Editing a minibinder against a fungal EthD domain-containing protein

The target was an EthD domain-containing protein from Leotiomycetes.

Target sequence: MPFNQALIKSKPGLTKEQFSDLWYAHAAIVTPMFLHGGVQYYAQIHGPLTNTSSPSTLDLSSWAGAAEKPPSKPSEKPDPQWLMDYYKEVVMADEKRFLDRESEEWFKRVEPGTVEGERRVIIEGGKSLIEIPENVMKVWREYEGRGQGEK

Starting binder sequence: MDAKKKFEKLFEKAKPFLTKEEKKKMKDFYYYAVMYGVLNEKFIEKFIKENFDESLAERILKALKQ

Predicted starting complex, target first:
């Protein structure tokens, strides 16, 4: 069964290699959050991107990459404030280095299995395939620690 | 219809009567849901009620139920 995919746009002025390096490094910041949420698989699809849907009207030439992961597990509870703070203060802050959030359409959900490219698998079997630097884990644990006594 | 498709339809229906800042707020919410979080209809309703004034929230939520 193909996984959900979402396209993202590079900040203007980056080469393709610069975008890919920054986005791949970003995975270390995201991975503790994804593992906390029980994400079983996460991959980054790096350019050049190709559309596997045929016939296709979707033009991939302006897109820099695609995030790929399974459908989210159902949840009746909103994310706790400490997790939202981590997202806003750490994840989004890092995204400013490579992501074009000033564009009218900086991300776009596509049908599962639409995009191929250089796939870099970050999480598989619910475990990180990348090394997460200790300084990154220290930051994560600081935010997670704020949630002790909240759930 | 899944919650992400419902949100996309909602956004297209609401877009003509939203300001640029209101559209951005909806896009930011959806981006998190698509890339990092989860989405269900309750979360959509909660987001709309909490982030738009009562009159506008009611108008947006009517578009959701079509």
């Amino acid at each position: 069964m193909p996984f959900n995919q979402a396209l993202i746009k590079s900040k203007p002025g980056l080469t393709k290699e610069q975008f890919s390096d920054l986005w791949y490094a970003h995975a270390a910041i995201v991975t503790p959050m994804f593992l906390h949420g029980g994400v079983q698989y996460y991959a980054q699809i790096h350019g050049p991107l190709t559309n596997t849907s045929s016939p296709s009207t979707l033009d991939l030439s302006s897109w820099a990459g695609a995030a790929e992961k399974p459908p989210s597990k159902p949840s009746e509870k909103p994310d706790p404030q400490w997790l939202m703070d981590y997202y806003k203060e750490v994840v989004m802050a890092d995204e400013k280095r490579f992501l074009d959030r000033e564009s009218e359409e900086w991300f776009k959900r596509v049908e599962p299995g639409t995009v191929e490219g250089e796939r870099r698998v970050i999480i598989e079997g619910g475990k990180s395939l990348i090394e997460i630097p200790e300084n990154v884990m220290k930051v994560w644990r600081e935010y997670e620690g704020r949630g002790q006594g909240e759930k | 219809m899944d919650a992400k498709k419902k949100f996309e339809k909602l956004f297209e229906k609401a877009k003509p009567f939203l300001t640029k800042e209101e559209k951005k707020k909806m896009k930011d919410f959806y981006y998190y849901a698509v890339m990092y979080g989860v989405l269900n209809e309750k979360f959509i309703e909660k987001f709309i009620k909490e982030n738009f004034d009562e009159s506008l929230a009611e108008r947006i939520l009517k578009a959701l139920k079509q």

Nothing was measured in the lab, so every structure and every outcome here is a computed prediction.

The first candidate changed the starting binder, the initial reference, at Glu8 to Ile in helix 1 and at Lys24 to Arg, Tyr31 to His and Tyr36 to Phe in helix 2. It was predicted to bind far worse and could not be placed reliably on the target. In the reference, Glu8 formed a salt bridge with target Arg109, Lys24 sat near the like charge of target Arg101, and both tyrosines hydrogen-bonded to target Glu95 amid extensive packing. No single edit could be blamed.

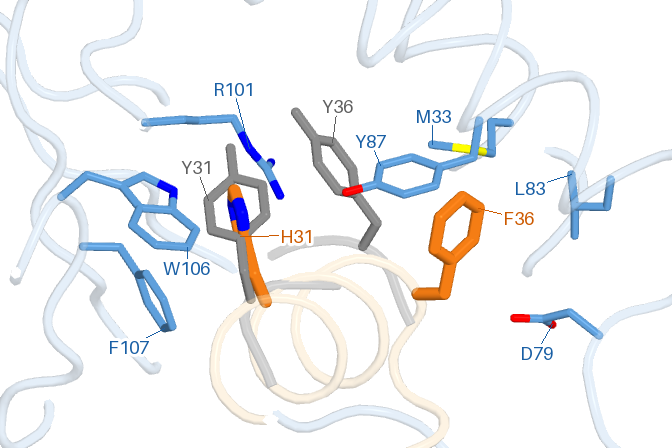
Binder Tyr36 to Phe and Tyr31 to His, laid onto the earlier pose, with old side chains gray, new ones orange and target residues, including Met33, Tyr87 and Trp106, blue. Dashes in these pictures mark polar contacts in a single prediction; some don't hold up in repeat predictions, and the text doesn't count them.

Lys20 to His, in helix 2, left predicted binding about the same. Neither side chain made a lasting contact with the target, so there was probably little to gain or lose. The reference stayed.

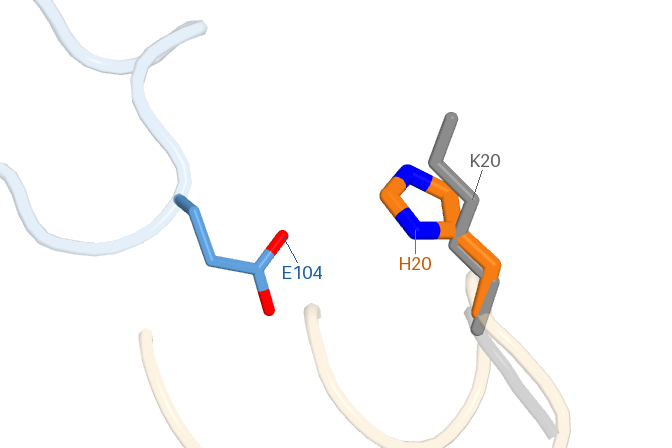
Binder Lys20 to His, with target Glu104.

With Asp28 to Phe, also in helix 2, the binder was predicted to bind far worse, and its position became uncertain. The aspartate had paired with target Arg101. A bulky, neutral ring cannot form that salt bridge, which may explain the loss.

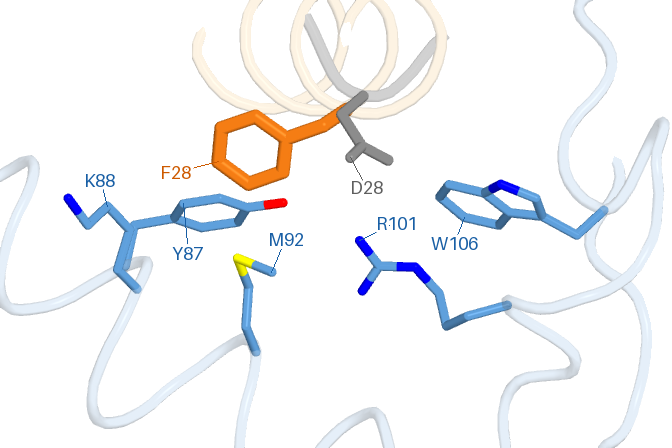
Binder Asp28 to Phe, with target Tyr87, Arg101 and Trp106.

Glu8 to Gln gave a candidate predicted to bind far worse. Glutamine kept the shape but not the charge, and no stable contact replaced the salt bridge to target Arg109. Binder Tyr30 also lost its hydrogen bond to that arginine, and binder Phe43 came off target Glu76. I infer that the acid helped hold Arg109 in place for the tyrosine.

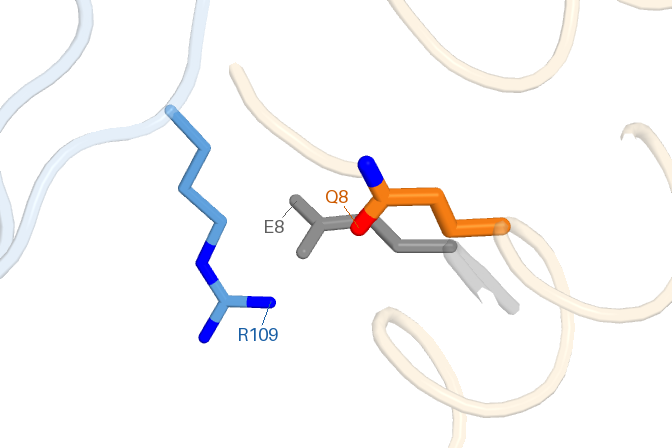
Binder Glu8 to Gln, with target Arg109.

For Tyr32 to Thr, in helix 2, the prediction was far worse binding, with no dependable placement. The tyrosine had lain against target Asp79, Met84 and Tyr87 and hydrogen-bonded to Asp79. Threonine has a hydroxyl too, but was presumably too short to reach.

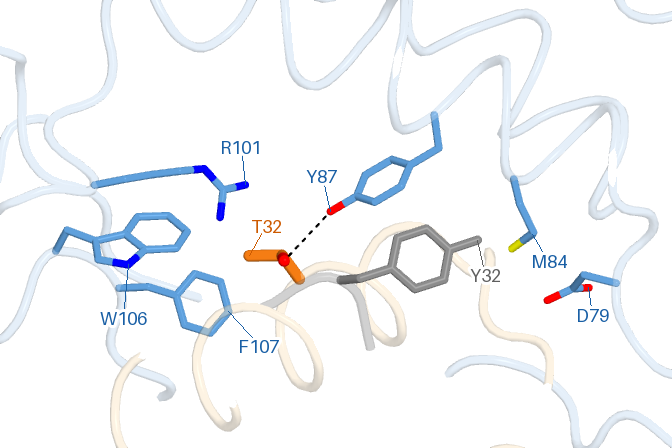
Binder Tyr32 to Thr, with target Asp79, Met84 and Tyr87.

The next candidate, Tyr36 to Trp, was predicted to bind far worse and had no well-defined binding mode. Tyr36 had nestled among target Val30, Met33, Phe34, Tyr87 and Val91, with its hydroxyl on Glu95. The larger indole probably could not fit this hydrophobic pocket and serve its polar partner as well.

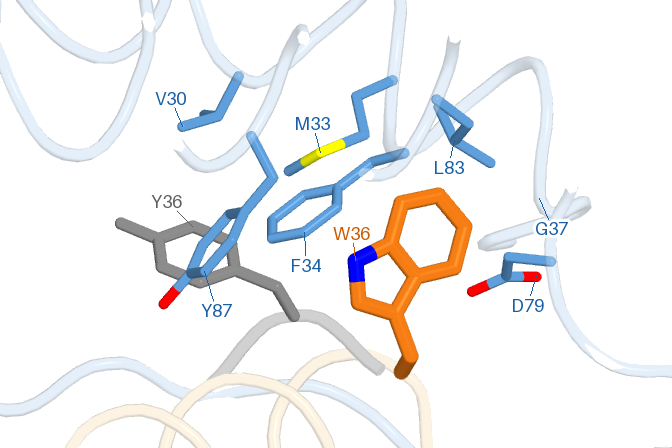
Binder Tyr36 to Trp, with target Val30, Met33, Phe34 and Tyr87.

Val38 to Ile, in the loop after helix 2, was predicted to bind worse. The valine had touched target Ser72, whereas isoleucine met Ser75, and binder Tyr32 stopped packing against target Asp79. The added methyl group may have nudged the loop, though these small shifts did not clearly explain the result.

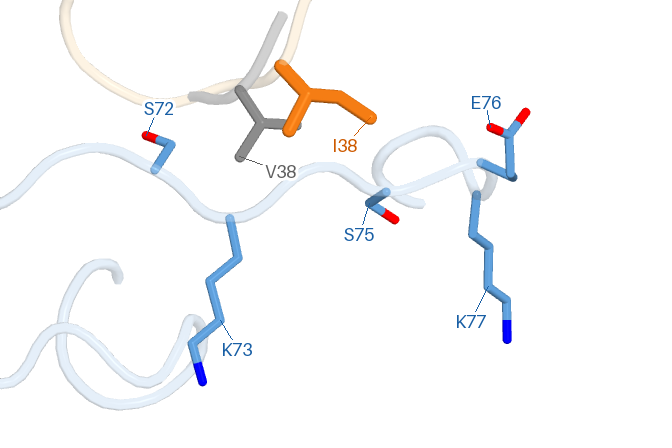
Binder Val38 to Ile, with target Ser72 and Ser75.

Changing Tyr31 to Glu led to far worse predicted binding and an unresolved placement. The tyrosine had rested against target Glu95, Leu99, Arg101, Trp106 and Phe107 and hydrogen-bonded to Glu95. Glutamate removed the ring and would have brought one acid up to another, both likely costs.

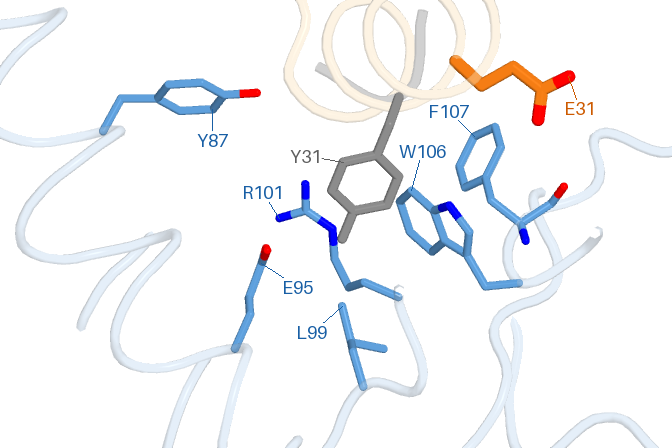
Binder Tyr31 to Glu, with target Glu95, Leu99, Trp106 and Phe107.

Lys4 to Tyr, in helix 1, was predicted to bind better, and this candidate became the reference. Both residues leaned on target Arg109, but an aromatic ring can stack against an arginine without the repulsion a lysine brings, a plausible source of the gain. It came even though binder Tyr32 lost its packing against target Asp79.

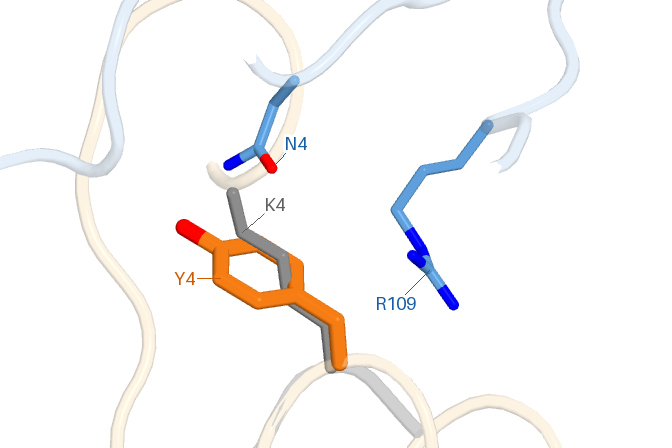
Binder Lys4 to Tyr, with target Asn4 and Arg109.

On that background, Tyr31 to Trp was predicted to bind worse. Tryptophan kept the hydrogen bond to target Glu95 and the contacts with Trp106 and Phe107, while trading Arg101 for Ile8. Nearby, binder Lys27, Val34 and Met35 lost their packing against target Trp106, Phe107 and Ile8, respectively. The site seemed to accept a bigger ring only at its neighbors' expense.

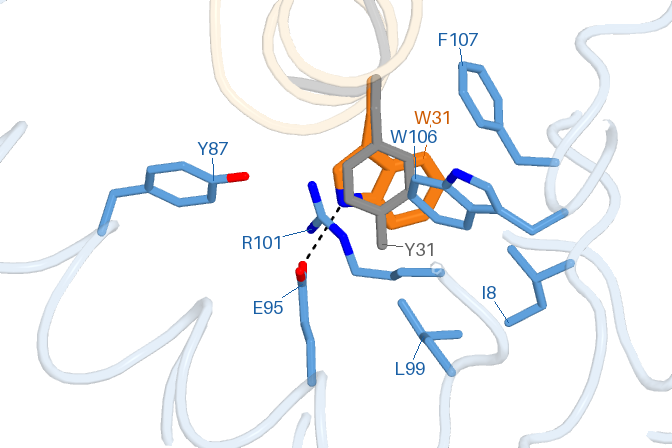
Binder Tyr31 to Trp, with target Ile8, Glu95, Trp106 and Phe107.

Predicted binding was far worse for Tyr36 to Thr. In this reference the tyrosine filled its pocket and hydrogen-bonded to both target His26 and Glu95, while threonine held on to nothing. Binder Met35 moved from target Ile8 and Ala67 to Phe34 and the Lys69 contact of its backbone, and binder Val38 shifted from target Ser72 to Ser75. With a larger and a smaller residue both disfavored, the pocket appeared closely matched to tyrosine.

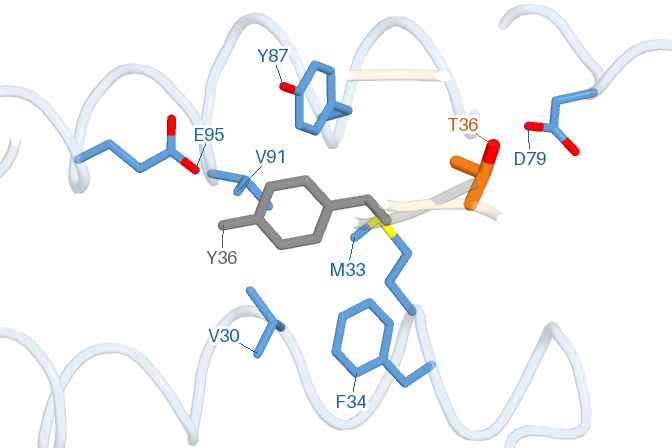
Binder Tyr36 to Thr, with target Val30, Phe34, Val91 and Glu95.

A candidate combining Asp28 to Gln, Tyr31 to Leu, Met35 to Tyr and Val38 to Tyr, along helix 2 and the following loop, was predicted to bind far worse. Gln28 touched target Met92 instead of pairing with Arg101, and Leu31 kept aromatic neighbors but lost the hydrogen bond to target Glu95. Tyr35 spread over target Ala6, Ala67, Lys69 and Phe107, and Tyr38 over target Lys73, Pro74 and Ser75. The new packing may not have made up for the lost polar bonds, but the edits could not be separated.

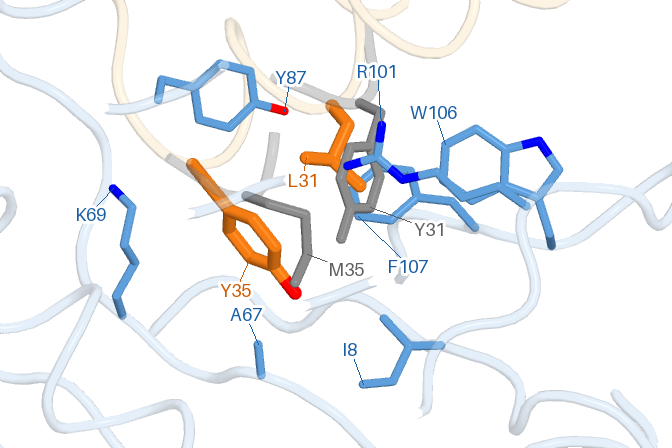
Binder Met35 to Tyr and Tyr31 to Leu, with target Ala67, Lys69, Trp106 and Phe107.

Lys27 to Leu in helix 2, Glu50 to Asp in helix 3, and Glu58 to Lys and Ala63 to Leu in helix 4 together made no real difference to predicted binding. Only position 27 was at the interface, where leucine gave up a hydrogen bond to the backbone of target Glu104 and lay against Phe107 as well as Trp106. Binder Lys23 gained a salt bridge to target Glu104, while binder Lys5 lost one to target Glu111. These trades may have canceled, and none of the edits was kept.

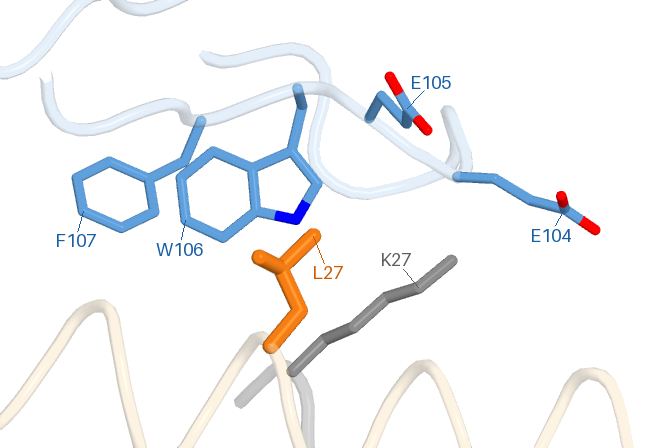
Binder Lys27 to Leu, with target Glu104, Trp106 and Phe107.

After Asn40 to Ile, in the loop before helix 3, the binder was expected to bind about as well as the reference, which was retained. A hydrogen bond to the backbone of target Ser75 gave way to packing against Pro74. Binder Lys42 gained a salt bridge to target Glu76, and binder Phe43 left target Lys77 and Pro78. This edge apparently tolerated either chemistry.

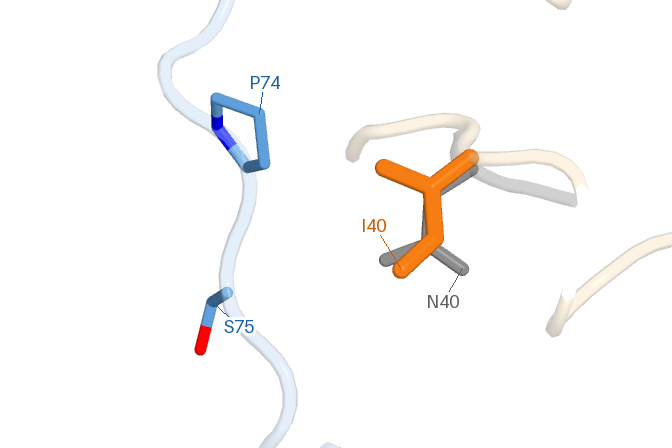
Binder Asn40 to Ile, with target Pro74 and Ser75.

Lys5 to Tyr, Val34 to Trp, Met35 to Ile and Phe43 to Glu, spread over the first three helices, were together predicted to bind far worse. Tyr5 lost the salt bridge to target Glu111 and only grazed Arg109. Trp34 reached beyond target Phe107 and Arg109 to Asn4, Gln5, Ala6, Ala67 and Lys69, while Ile35 left target Ile8 and Ala67 for Phe34. Glu43 abandoned the phenylalanine's contacts with target Glu76, Lys77 and Pro78, and binder Tyr36 lost target His26 and Val91. Crowding by the tryptophan and an acid facing an acid-bearing loop were both possible causes.

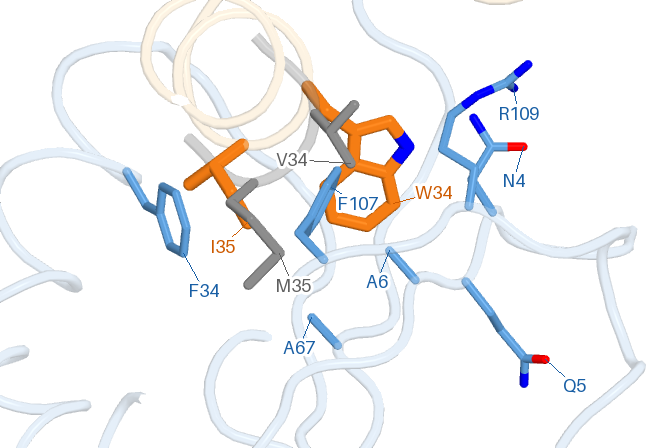
Binder Val34 to Trp and Met35 to Ile, with target Ala6, Phe34, Ala67 and Phe107.

Lys24 to Leu in helix 2, Gly37 to Ser in the loop, and Phe43 to Arg and Lys46 to Arg in helix 3 gave a candidate predicted to bind better, and it became the reference. Leu24 settled against target Trp106, removing a positive charge from beside Arg101. Where glycine had only brushed target Lys69 and Ser72, Ser37 hydrogen-bonded to Asp79. Arg43 replaced ring packing with a salt bridge to target Asp79 and hydrogen bonds to the backbone of Ser75 and Lys77. Position 46, previously out of contact, now bonded to the backbone of target Glu76 and lay against Pro78. Arginine's multiple donors plausibly suited this loop's carbonyls and acid, although no edit could be credited alone.

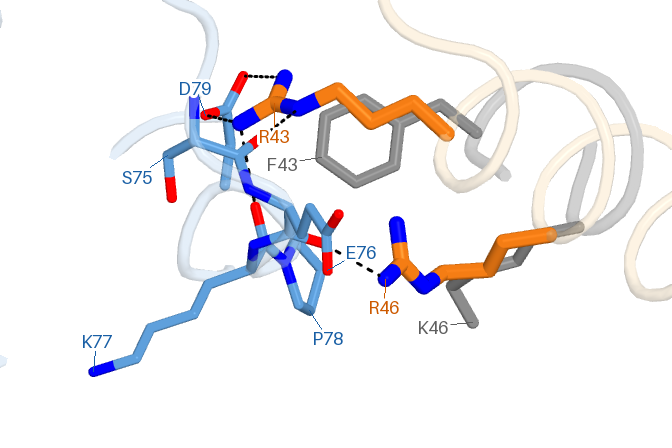
Binder Phe43 to Arg and Lys46 to Arg, with target Ser75 through Asp79.

That candidate was the best overall, carrying Lys4 to Tyr, Lys24 to Leu, Gly37 to Ser, Phe43 to Arg and Lys46 to Arg. It was predicted to bind far better than the starting design, with a confidently modelled interface.

Final binder sequence: MDAYKKFEKLFEKAKPFLTKEEKLKMKDFYYYAVMYSVLNEKRIERFIKENFDESLAERILKALKQ

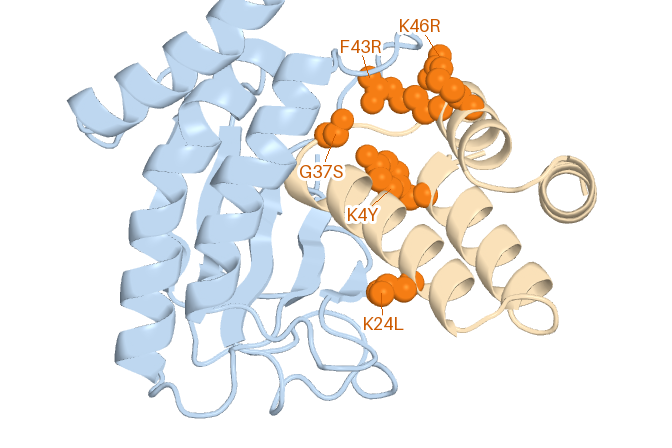
The whole final complex, with the target pale blue, the binder pale orange and the side chains that differ from the start as orange spheres.

For this target, the predictions favor a core of binder tyrosines: Tyr31 against target Trp106 and Phe107, Tyr36 in the pocket around target Val30, Met33, Phe34 and Val91, both bonded to target Glu95, and Tyr32 against target Asp79, Met84 and Tyr87. They favor acids at binder positions 8 and 28 for target Arg109 and Arg101, and an aromatic rather than a lysine at position 4. As a group, they also favor leucine at binder position 24, serine at 37 and arginines at 43 and 46, the latter three supplying donors to the target loop from Ser75 to Asp79. Binder positions 20 and 40 looked tolerant. The predictions argue against neutralizing either acid, shrinking the core tyrosines, enlarging Tyr31, Tyr36 or Val38, or adding bulk for extra packing while giving up established polar bonds.